# Reshaping a nanobody against yeast MTC2

The starting design is a 123-residue nanobody, and its target is Maintenance of telomere capping protein 2 (MTC2) from Saccharomyces cerevisiae. At the outset it has no well-defined position on the target. All structures and binding effects described here are computed predictions, and none has been measured.

Target sequence: MGDHNLPDFQTCLKFSVTAKKSFLCMYRDSVSKEKLASSMPSTCDIQLKRAINDAYPGGGIKVTVLNSTTASLDSLATTHVKEFEIVIIPDINSLLQPDQAKLVKIMRDCTVAIEKAQSTRIFIGVVHWNNPVQPSGAAKDGDEAGKPAPKTRIFLPTSLRMGAWLKHKFWFACAPPYLDFESSTESSINTRANNSIGMAEEEKQEPESKRSIILNEEANLNDVFVGSTVRRYILDIMVHLRTHRLTYNAKAGGVYTNSLDDVVLLSRLIGLHSGKMFVSPSHVKEASRWYFPMHLELVQRSSMDSSLLYGSDPNLVDEMLEKLAKIKCEEVNEFENPLFLESLVVKNVLSKVVPPV

Starting binder: EVQLVESGGRLVRTGGSLRLSCAASGFTFSSYVMGWFRQAPGKEREVVAAISYSGGSTWHADFVKGRFTISRDNAKNTVYLQMNSLKPEDTAVYYCAASPYFGTLEDWTYQYWGQGTQVTVSS

Modelled complex:
Amino acid sequence: MGDHNLPDFQTCLKFSVTAKKSFLCMYRDSVSKEKLASSMPSTCDIQLKRAINDAYPGGGIKVTVLNSTTASLDSLATTHVKEFEIVIIPDINSLLQPDQAKLVKIMRDCTVAIEKAQSTRIFIGVVHWNNPVQPSGAAKDGDEAGKPAPKTRIFLPTSLRMGAWLKHKFWFACAPPYLDFESSTESSINTRANNSIGMAEEEKQEPESKRSIILNEEANLNDVFVGSTVRRYILDIMVHLRTHRLTYNAKAGGVYTNSLDDVVLLSRLIGLHSGKMFVSPSHVKEASRWYFPMHLELVQRSSMDSSLLYGSDPNLVDEMLEKLAKIKCEEVNEFENPLFLESLVVKNVLSKVVPPV
Amino acid sequence: EVQLVESGGRLVRTGGSLRLSCAASGFTFSSYVMGWFRQAPGKEREVVAAISYSGGSTWHADFVKGRFTISRDNAKNTVYLQMNSLKPEDTAVYYCAASPYFGTLEDWTYQYWGQGTQVTVSS
Repeated sequence: MGDHNLPDFQTCLKFSVTAKKSFLCMYRDSVSKEKLASSMPSTCDIQLKRAINDAYPGGGIKVTVLNSTTASLDSLATTHVKEFEIVIIPDINSLLQPDQAKLVKIMRDCTVAIEKAQSTRIFIGVVHWNNPVQPSGAAKDGDEAGKPAPKTRIFLPTSLRMGAWLKHKFWFACAPPYLDFESSTESSINTRANNSIGMAEEEKQEPESKRSIILNEEANLNDVFVGSTVRRYILDIMVHLRTHRLTYNAKAGGVYTNSLDDVVLLSRLIGLHSGKMFVSPSHVKEASRWYFPMHLELVQRSSMDSSLLYGSDPNLVDEMLEKLAKIKCEEVNEFENPLFLESLVVKNVLSKVVPPV
Repeated sequence: EVQLVESGGRLVRTGGSLRLSCAASGFTFSSYVMGWFRQAPGKEREVVAAISYSGGSTWHADFVKGRFTISRDNAKNTVYLQMNSLKPEDTAVYYCAASPYFGTLEDWTYQYWGQGTQVTVSS
């Protein structure tokens, strides 16, 4: 069920390094999180550091872990790094609103520095989430005397604990990297074996080759053609998302004008990854499945929904939300995604918008 | 069955120190933002301090900044308010509260509340 799953970390990392974009990594919060927190530093930062080092061996990328504390944010604002830097924020959604606003400002300054070719710093925000399998007020209390607290929200996750301005600094969300302690050992063994076999002939080339490969990927990305009909297709998807019955119209459904540039860029990356020098409608559909679920703003009940169409029955909206919320998490693996409902809205829009050609 | 029980409120002299504790039960404490609020007689309840569920992100109101420190111990399901350099204006009932939402400083976003503990600062 790839349409409803978060994209894999390795592909998301490579796309984000090439595009110089920040992204989120979604870690499912479980009862074992408390055990891990009590015995050692966050294991997500260890996992992410390892996955980044495996993808970019040889130290072309500096990896920094920024603890989600007020003091760490203050320190980050004053540091400069000449290398390509990835800053991991292991528990980004633990920041209170004032610290989230501070991070938005830091990330804005980093974006300006990238645009001026002064430095490159991108962020991986780790979002810890839980499945609201038993949301409060859902079932057996039987709401007092017909209170409108609808059961339609029992499976909607609470907010990712991120303000909209911070979320929009990240272009998509991915699954955590696969971690296998034996695989890590085998990777180390494979590195030793490669060094044993071909070390003398290839060592002078490896730093130059990797920097050259990175520069070639950027050049190839800029050459990926995007036709005007494809751009119109992206705009049509955006309009349908903004006007969808389940999106919160007062915030444009979470779909802002800068989304066009990001979806175009992601579509180019997907096209290039598939060996094409042009963007097709299928690349746009995949880019849309990656990008939009993280940015959509869904209604939570009809009483909050100022975007209902004229003559729309609020009870129909609540019924639709109830049907979406009744999809049980344990039925299929696609509920391992905190953005599953948003992904269903994207899938619905993609099924209705006619692609070019 | 959710309970938040404050303790440690008492009479202290101006310039004194006091530590409030709030023991939590009946919910997953480490998943909640914790806050301290206070209400003086005839005044509206106001937020004093808030702490993220990990403890790394904290906020303190300007009127207590540098004097009060919020902290938490997730292993003990307890949140604390260390109150130093107390002033007569700090006299109030202090409430601990829990919110499942991020970063909020508004009382209406807090789902669970304690019964309060009285702090009185004499001149």

Residues are numbered sequentially along each chain, not by an antibody scheme. Every replacement is in the binder, and each mutant is built from, and compared with, the best design so far.

1. This mutant changes S to K at position 30 and S to E at position 31 in CDR1, plus S to M at position 52 and G to Y at position 56 in CDR2. The old residues have no reliable contacts. In the prediction, the set appears to impair binding. The binder still finds no settled position, so contacts cannot explain why. The starting design stays.

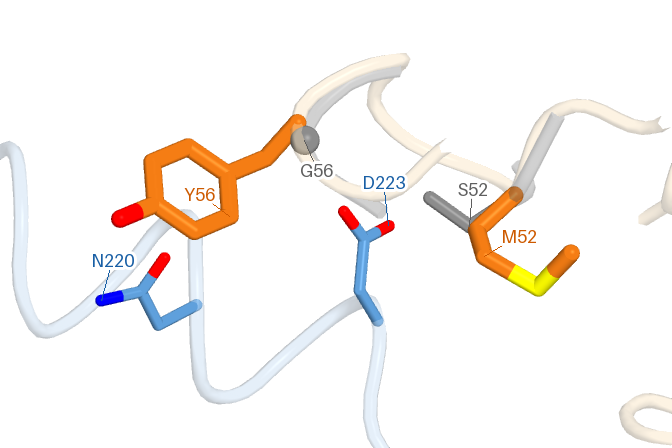
G to Y at 56 and S to M at 52, with the old binder overlaid on the new pose, old side chains gray, new ones orange, and target N220 and D223 blue. Here and below, any dashes link polar atoms that lie close in one sampled model; the discussion ignores those that don't recur across predictions.

2. The replacements are S to N at position 31, V to A at position 33, S to R at position 54 and, in CDR3, S to E at position 99, all without defined partners beforehand. Together they are predicted to benefit binding, and they are carried forward. The binder now docks: its R54 forms salt bridges with target D29 and D91 and rests against target H128, while its N31 backbone hydrogen-bonds to target R161. Binder A33 and E99 make no lasting contact. A positive charge meeting an acidic patch is a plausible anchor, though no replacement is tested alone.

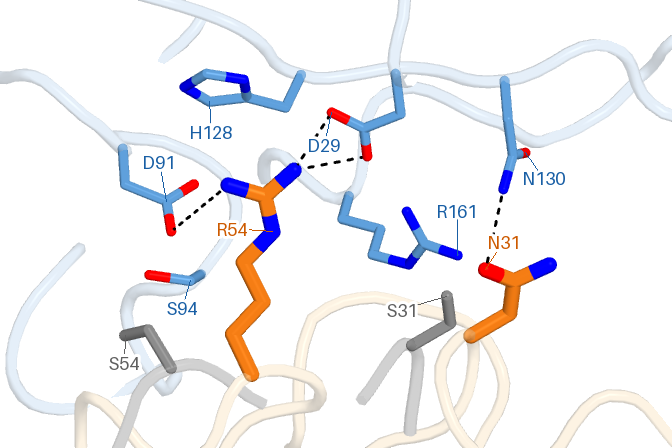
S to R at 54 and S to N at 31, with target D29, D91, H128 and R161.

3. Next is A to N at position 33, where alanine has no steady partner. The model says this strengthens the interface, and it is kept. The asparagine grazes target L96 and R161, while binder F102 loses contact with target Q100. The longer polar side chain may fill a small gap, but such light contacts explain little.

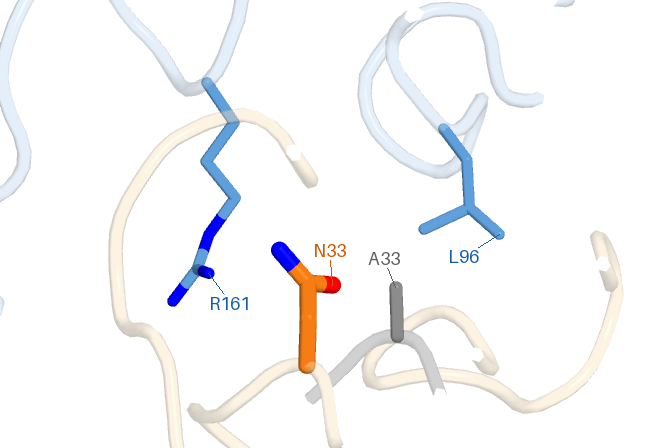
A to N at 33, with target L96 and R161.

4. This mutant combines N to A at position 33, E to S at position 106 and D to S at position 107. Of the old residues, only N33 reaches the target, brushing L96 and R161. The binder's predicted hold is weaker, and the mutant is dropped. None of the new residues makes steady contact, and the pose shifts, bringing binder Y53 against target N93 and binder F102 against target Q100. Given the previous mutant, losing N33 is a likely cause.

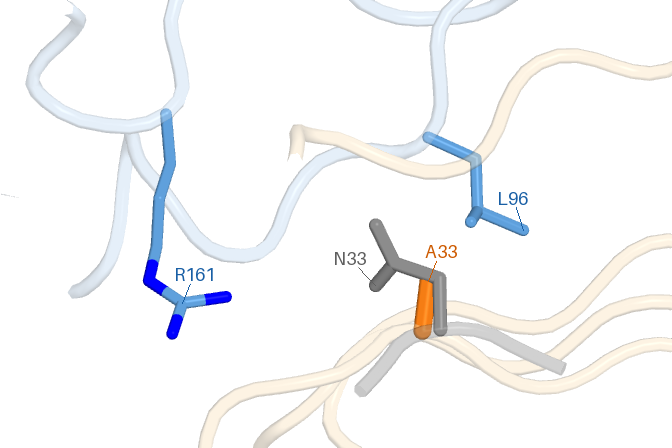
N to A at 33, with target L96 and R161.

5. The replacements are Y to E at position 53 and R to T at position 54. The tyrosine hydrogen-bonds to target N93 and lies against S94 and R161, and the arginine pairs with target D29 and D91. The change seems not to matter for predicted binding and is not kept. In a shifted pose, binder T54 only skims target D91 and S94, but binder E53 forms salt bridges with target K33 and R161. One set of charge pairs may compensate for the other.

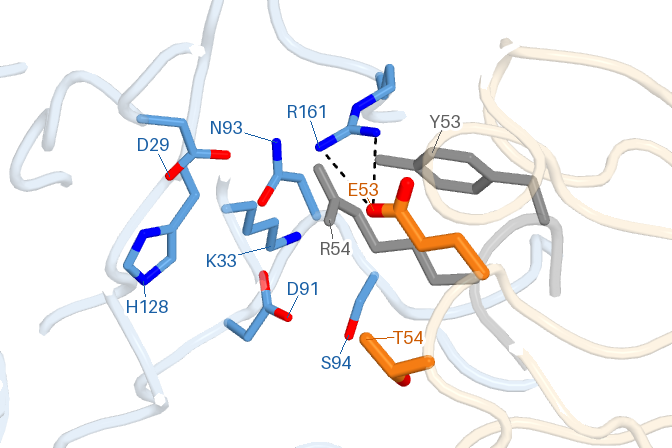
Y to E at 53 and R to T at 54, with target D29, K33, D91, N93 and R161.

6. Here G to D at position 56 accompanies F to M at position 102. The glycine brushes target S68, while the phenylalanine shares a backbone hydrogen bond with target Q97 and lies against Q97, R161, M162 and G163. The pair appears to improve predicted binding slightly and is carried forward. Binder M102 keeps the backbone bond and the packing along target 161 to 163. Binder D56 hydrogen-bonds to target S94, as binder S52 and S57 now do, but sits near the like-charged target D91. Repulsion may offset part of the gain.

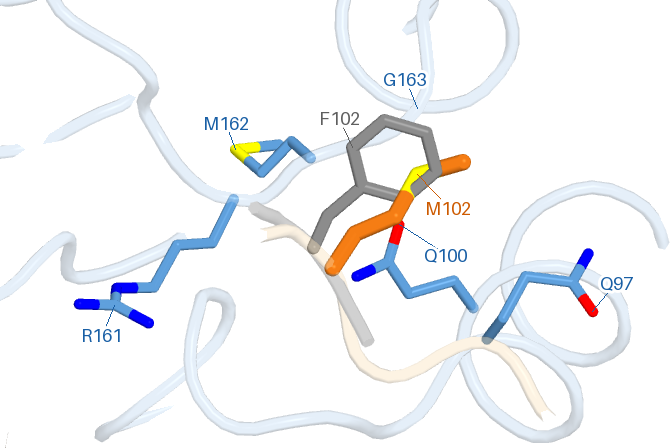
F to M at 102, with target Q97, R161, M162 and G163.

7. This mutant has D to G at position 56 and D to K at position 107. Binder D56 bonds to target S94 beside D91, and binder D107 has no steady partner. The pair is predicted to be neutral and is set aside. The glycine only grazes target S68 and S94, and binder S57 trades its bonds for contacts with target L95 and L96. Losing a hydrogen bond and a repulsion together may roughly cancel out.

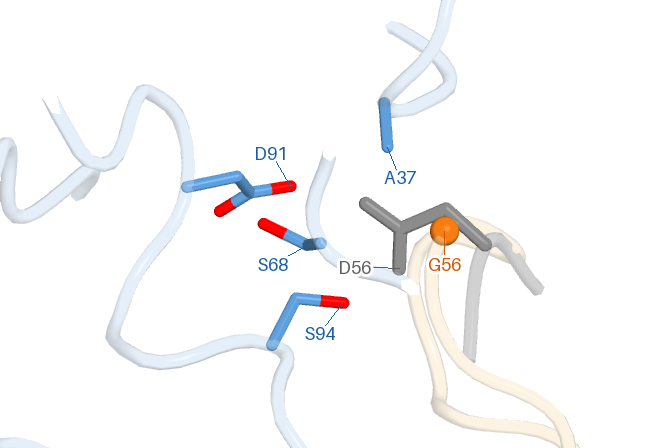
D to G at 56, with target S68, D91 and S94.

8. The lone replacement is Y to H at position 112, where tyrosine makes no lasting contact. The model says interface strength is about unchanged, so the tyrosine stays. Binder H112, V2 and F27 all meet target P148, but binder S57 loses its bond to target S68, and binder T104 leaves target Q97. Gains at the periphery may balance losses at the main site.

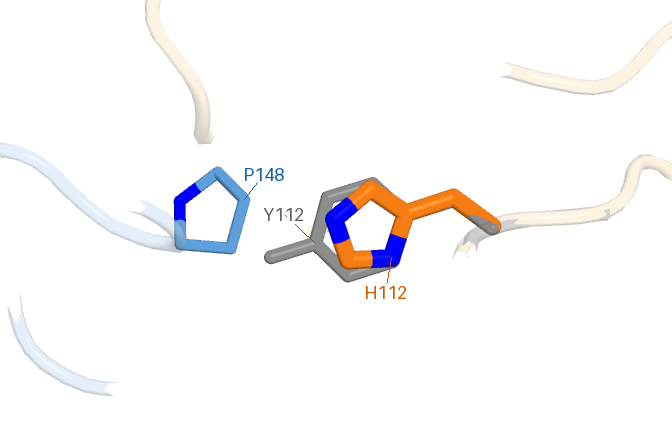
Y to H at 112, with target P148 and the old binder overlaid on the new pose.

9. Now R to T at position 54 comes with G to F at position 103. The arginine bridges to target D29 and D91, and the glycine bonds backbone to backbone with target Q97. The binder's predicted hold is far weaker, and the mutant is discarded. It no longer docks in any dependable way. Unlike in mutant 5, there is no binder E53 to supply substitute salt bridges, and a bulky ring at 103 may also disrupt the close backbone approach. The two effects cannot be separated.

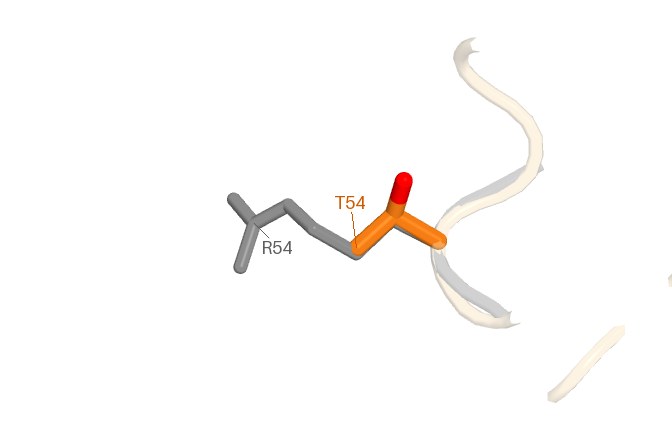
R to T at 54, with the old binder overlaid on the new pose and no target residue near enough to draw.

10. The replacements are T to I at position 58 and M to L at position 102. The threonine brushes target L96, and the methionine lies along target R161, M162 and G163. The pair seems to help predicted binding and is kept. Binder I58 lightly touches target T70 and L96, while L102 preserves the methionine's contacts, including the backbone bond to target Q97. Binder S52, R54 and S57 gain contacts with target S94 or L95, though S57 loses hydrogen bonds. Leucine, being less flexible than methionine, may fit at a lower cost, but either replacement could be responsible.

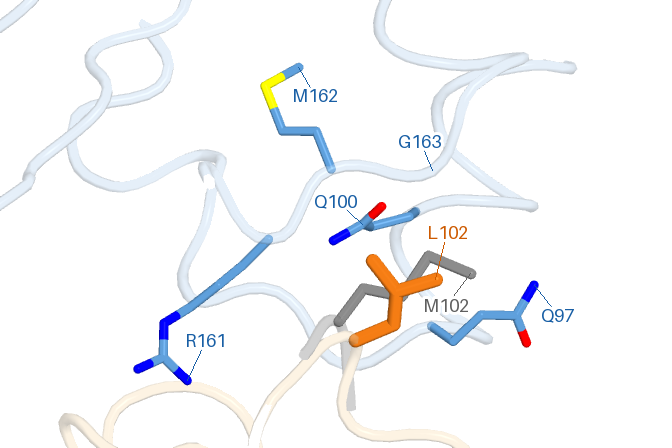
M to L at 102, with target Q97, R161, M162 and G163.

11. This mutant pairs T to S at position 104 with W to H at position 108. The threonine just reaches target Q97, and the tryptophan has no steady partner. The changes appear to have no real effect on computed binding and are left behind. The new residues engage the target as little as the old. Elsewhere, new hydrogen bonds to target H128, N130 and S136 may offset losses that include binder L102's bond to target Q97.

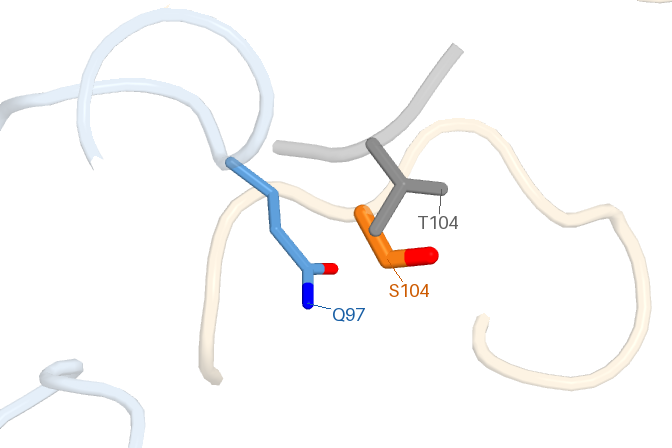
T to S at 104, with target Q97.

12. Next is D to Y at position 56, where aspartate bonds to target S94 close to target D91. The replacement is predicted to be beneficial and is carried forward. The tyrosine hydrogen-bonds to the backbone of target L66 and nestles against I89, P90, D91, S94 and L95. Binder A50 also gains contact with target L96, and binder Y53 engages target N93 more closely. Since removing the charge in mutant 7 brings no predicted gain, the ring's packing and new bond probably matter more than relief of repulsion.

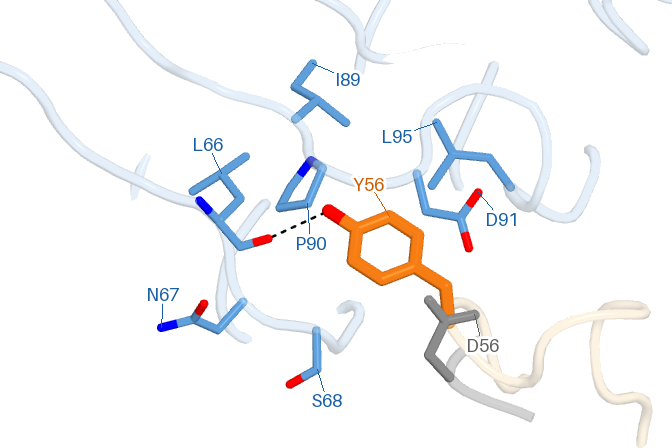
D to Y at 56, with target L66, I89, P90, D91 and L95.

13. The replacements are Y to H at position 53 and L to H at position 102. The tyrosine engages target N93, S94 and R161, and the leucine covers target 161 to 163 while bonding to Q97. The model says the pair greatly weakens the interface, and it is dropped. Binder H53 keeps the bond to target N93's backbone but loses the other contacts with that residue. Binder H102 stays on its patch, but its backbone bonds to target Q100 instead of Q97, and binder A50, S52 and R54 lose contacts. A polar ring may suit 102 poorly, though the change at 53 could matter as much.

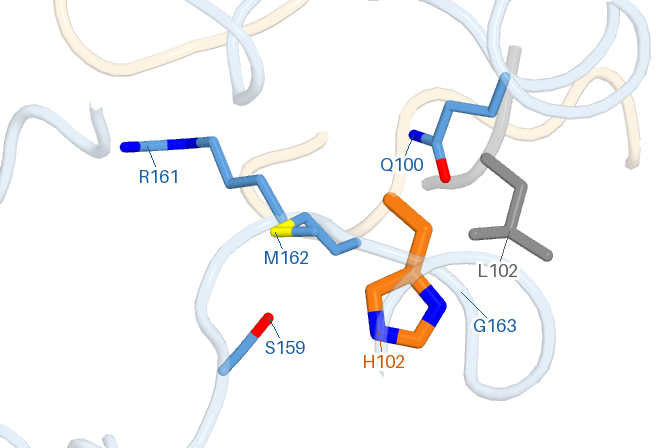
L to H at 102, with target Q100, R161, M162 and G163.

14. This mutant has N to Q at position 31, where the backbone hydrogen-bonds to target R161. The binder's predicted hold is essentially unchanged, so the asparagine stays. Glutamine keeps that bond and adds one from its side chain, and binder Y56 gains a backbone bond to target S68. Such polar contacts may do little more than replace bonds to water.

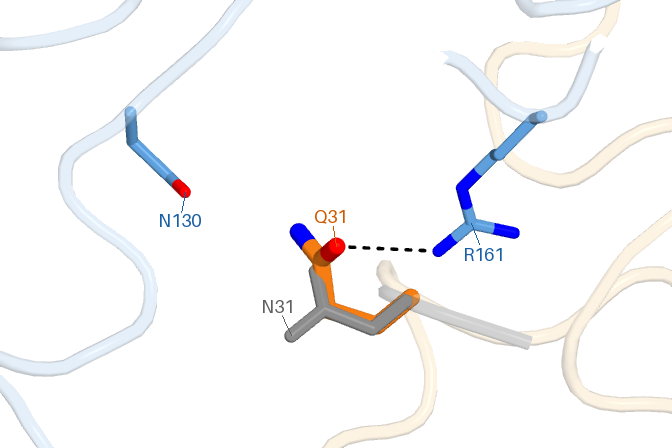
N to Q at 31, with target N130 and R161.

The best design overall is mutant 12, which has a confidently modelled interface and is predicted to bind far better than the start. Its new residues are N31, N33, R54, Y56, I58, E99 and L102.

Final binder: EVQLVESGGRLVRTGGSLRLSCAASGFTFSNYNMGWFRQAPGKEREVVAAISYRGYSIWHADFVKGRFTISRDNAKNTVYLQMNSLKPEDTAVYYCAAEPYLGTLEDWTYQYWGQGTQVTVSS

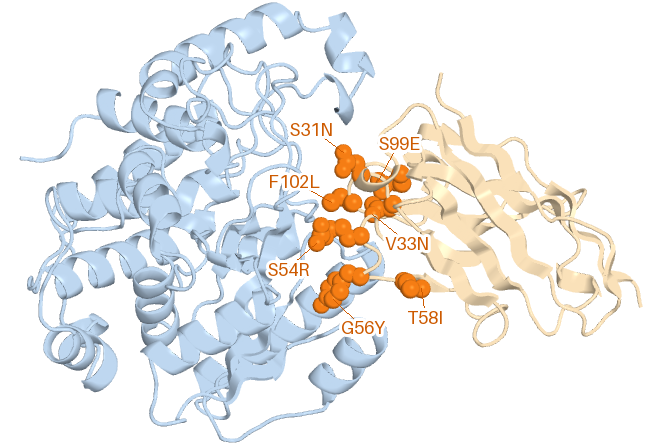
The final complex, with the target pale blue, the binder pale orange and side chains that differ from the start as orange spheres.

Against MTC2, the predictions favor a binder whose CDR2 grips the target stretch from I89 to L96. That means arginine at binder position 54 for target D29 and D91, tyrosine at 56 for broad packing, tyrosine at 53 for target N93, and small hydrogen-bonding serines at 52 and 57. In CDR3, they favor a nonpolar side chain such as leucine at 102 against target R161 to G163, followed by glycine at 103, with both backbones bonding to target Q97. In CDR1, asparagine is preferred to alanine at 33, and the backbone at 31 holds target R161.

The predictions argue against losing binder R54 while adding bulk at 103, against histidines at both 53 and 102, and against aspartate in place of tyrosine at 56, beside target D91. The changes tried at binder positions 104, 108 and 112 make little predicted difference.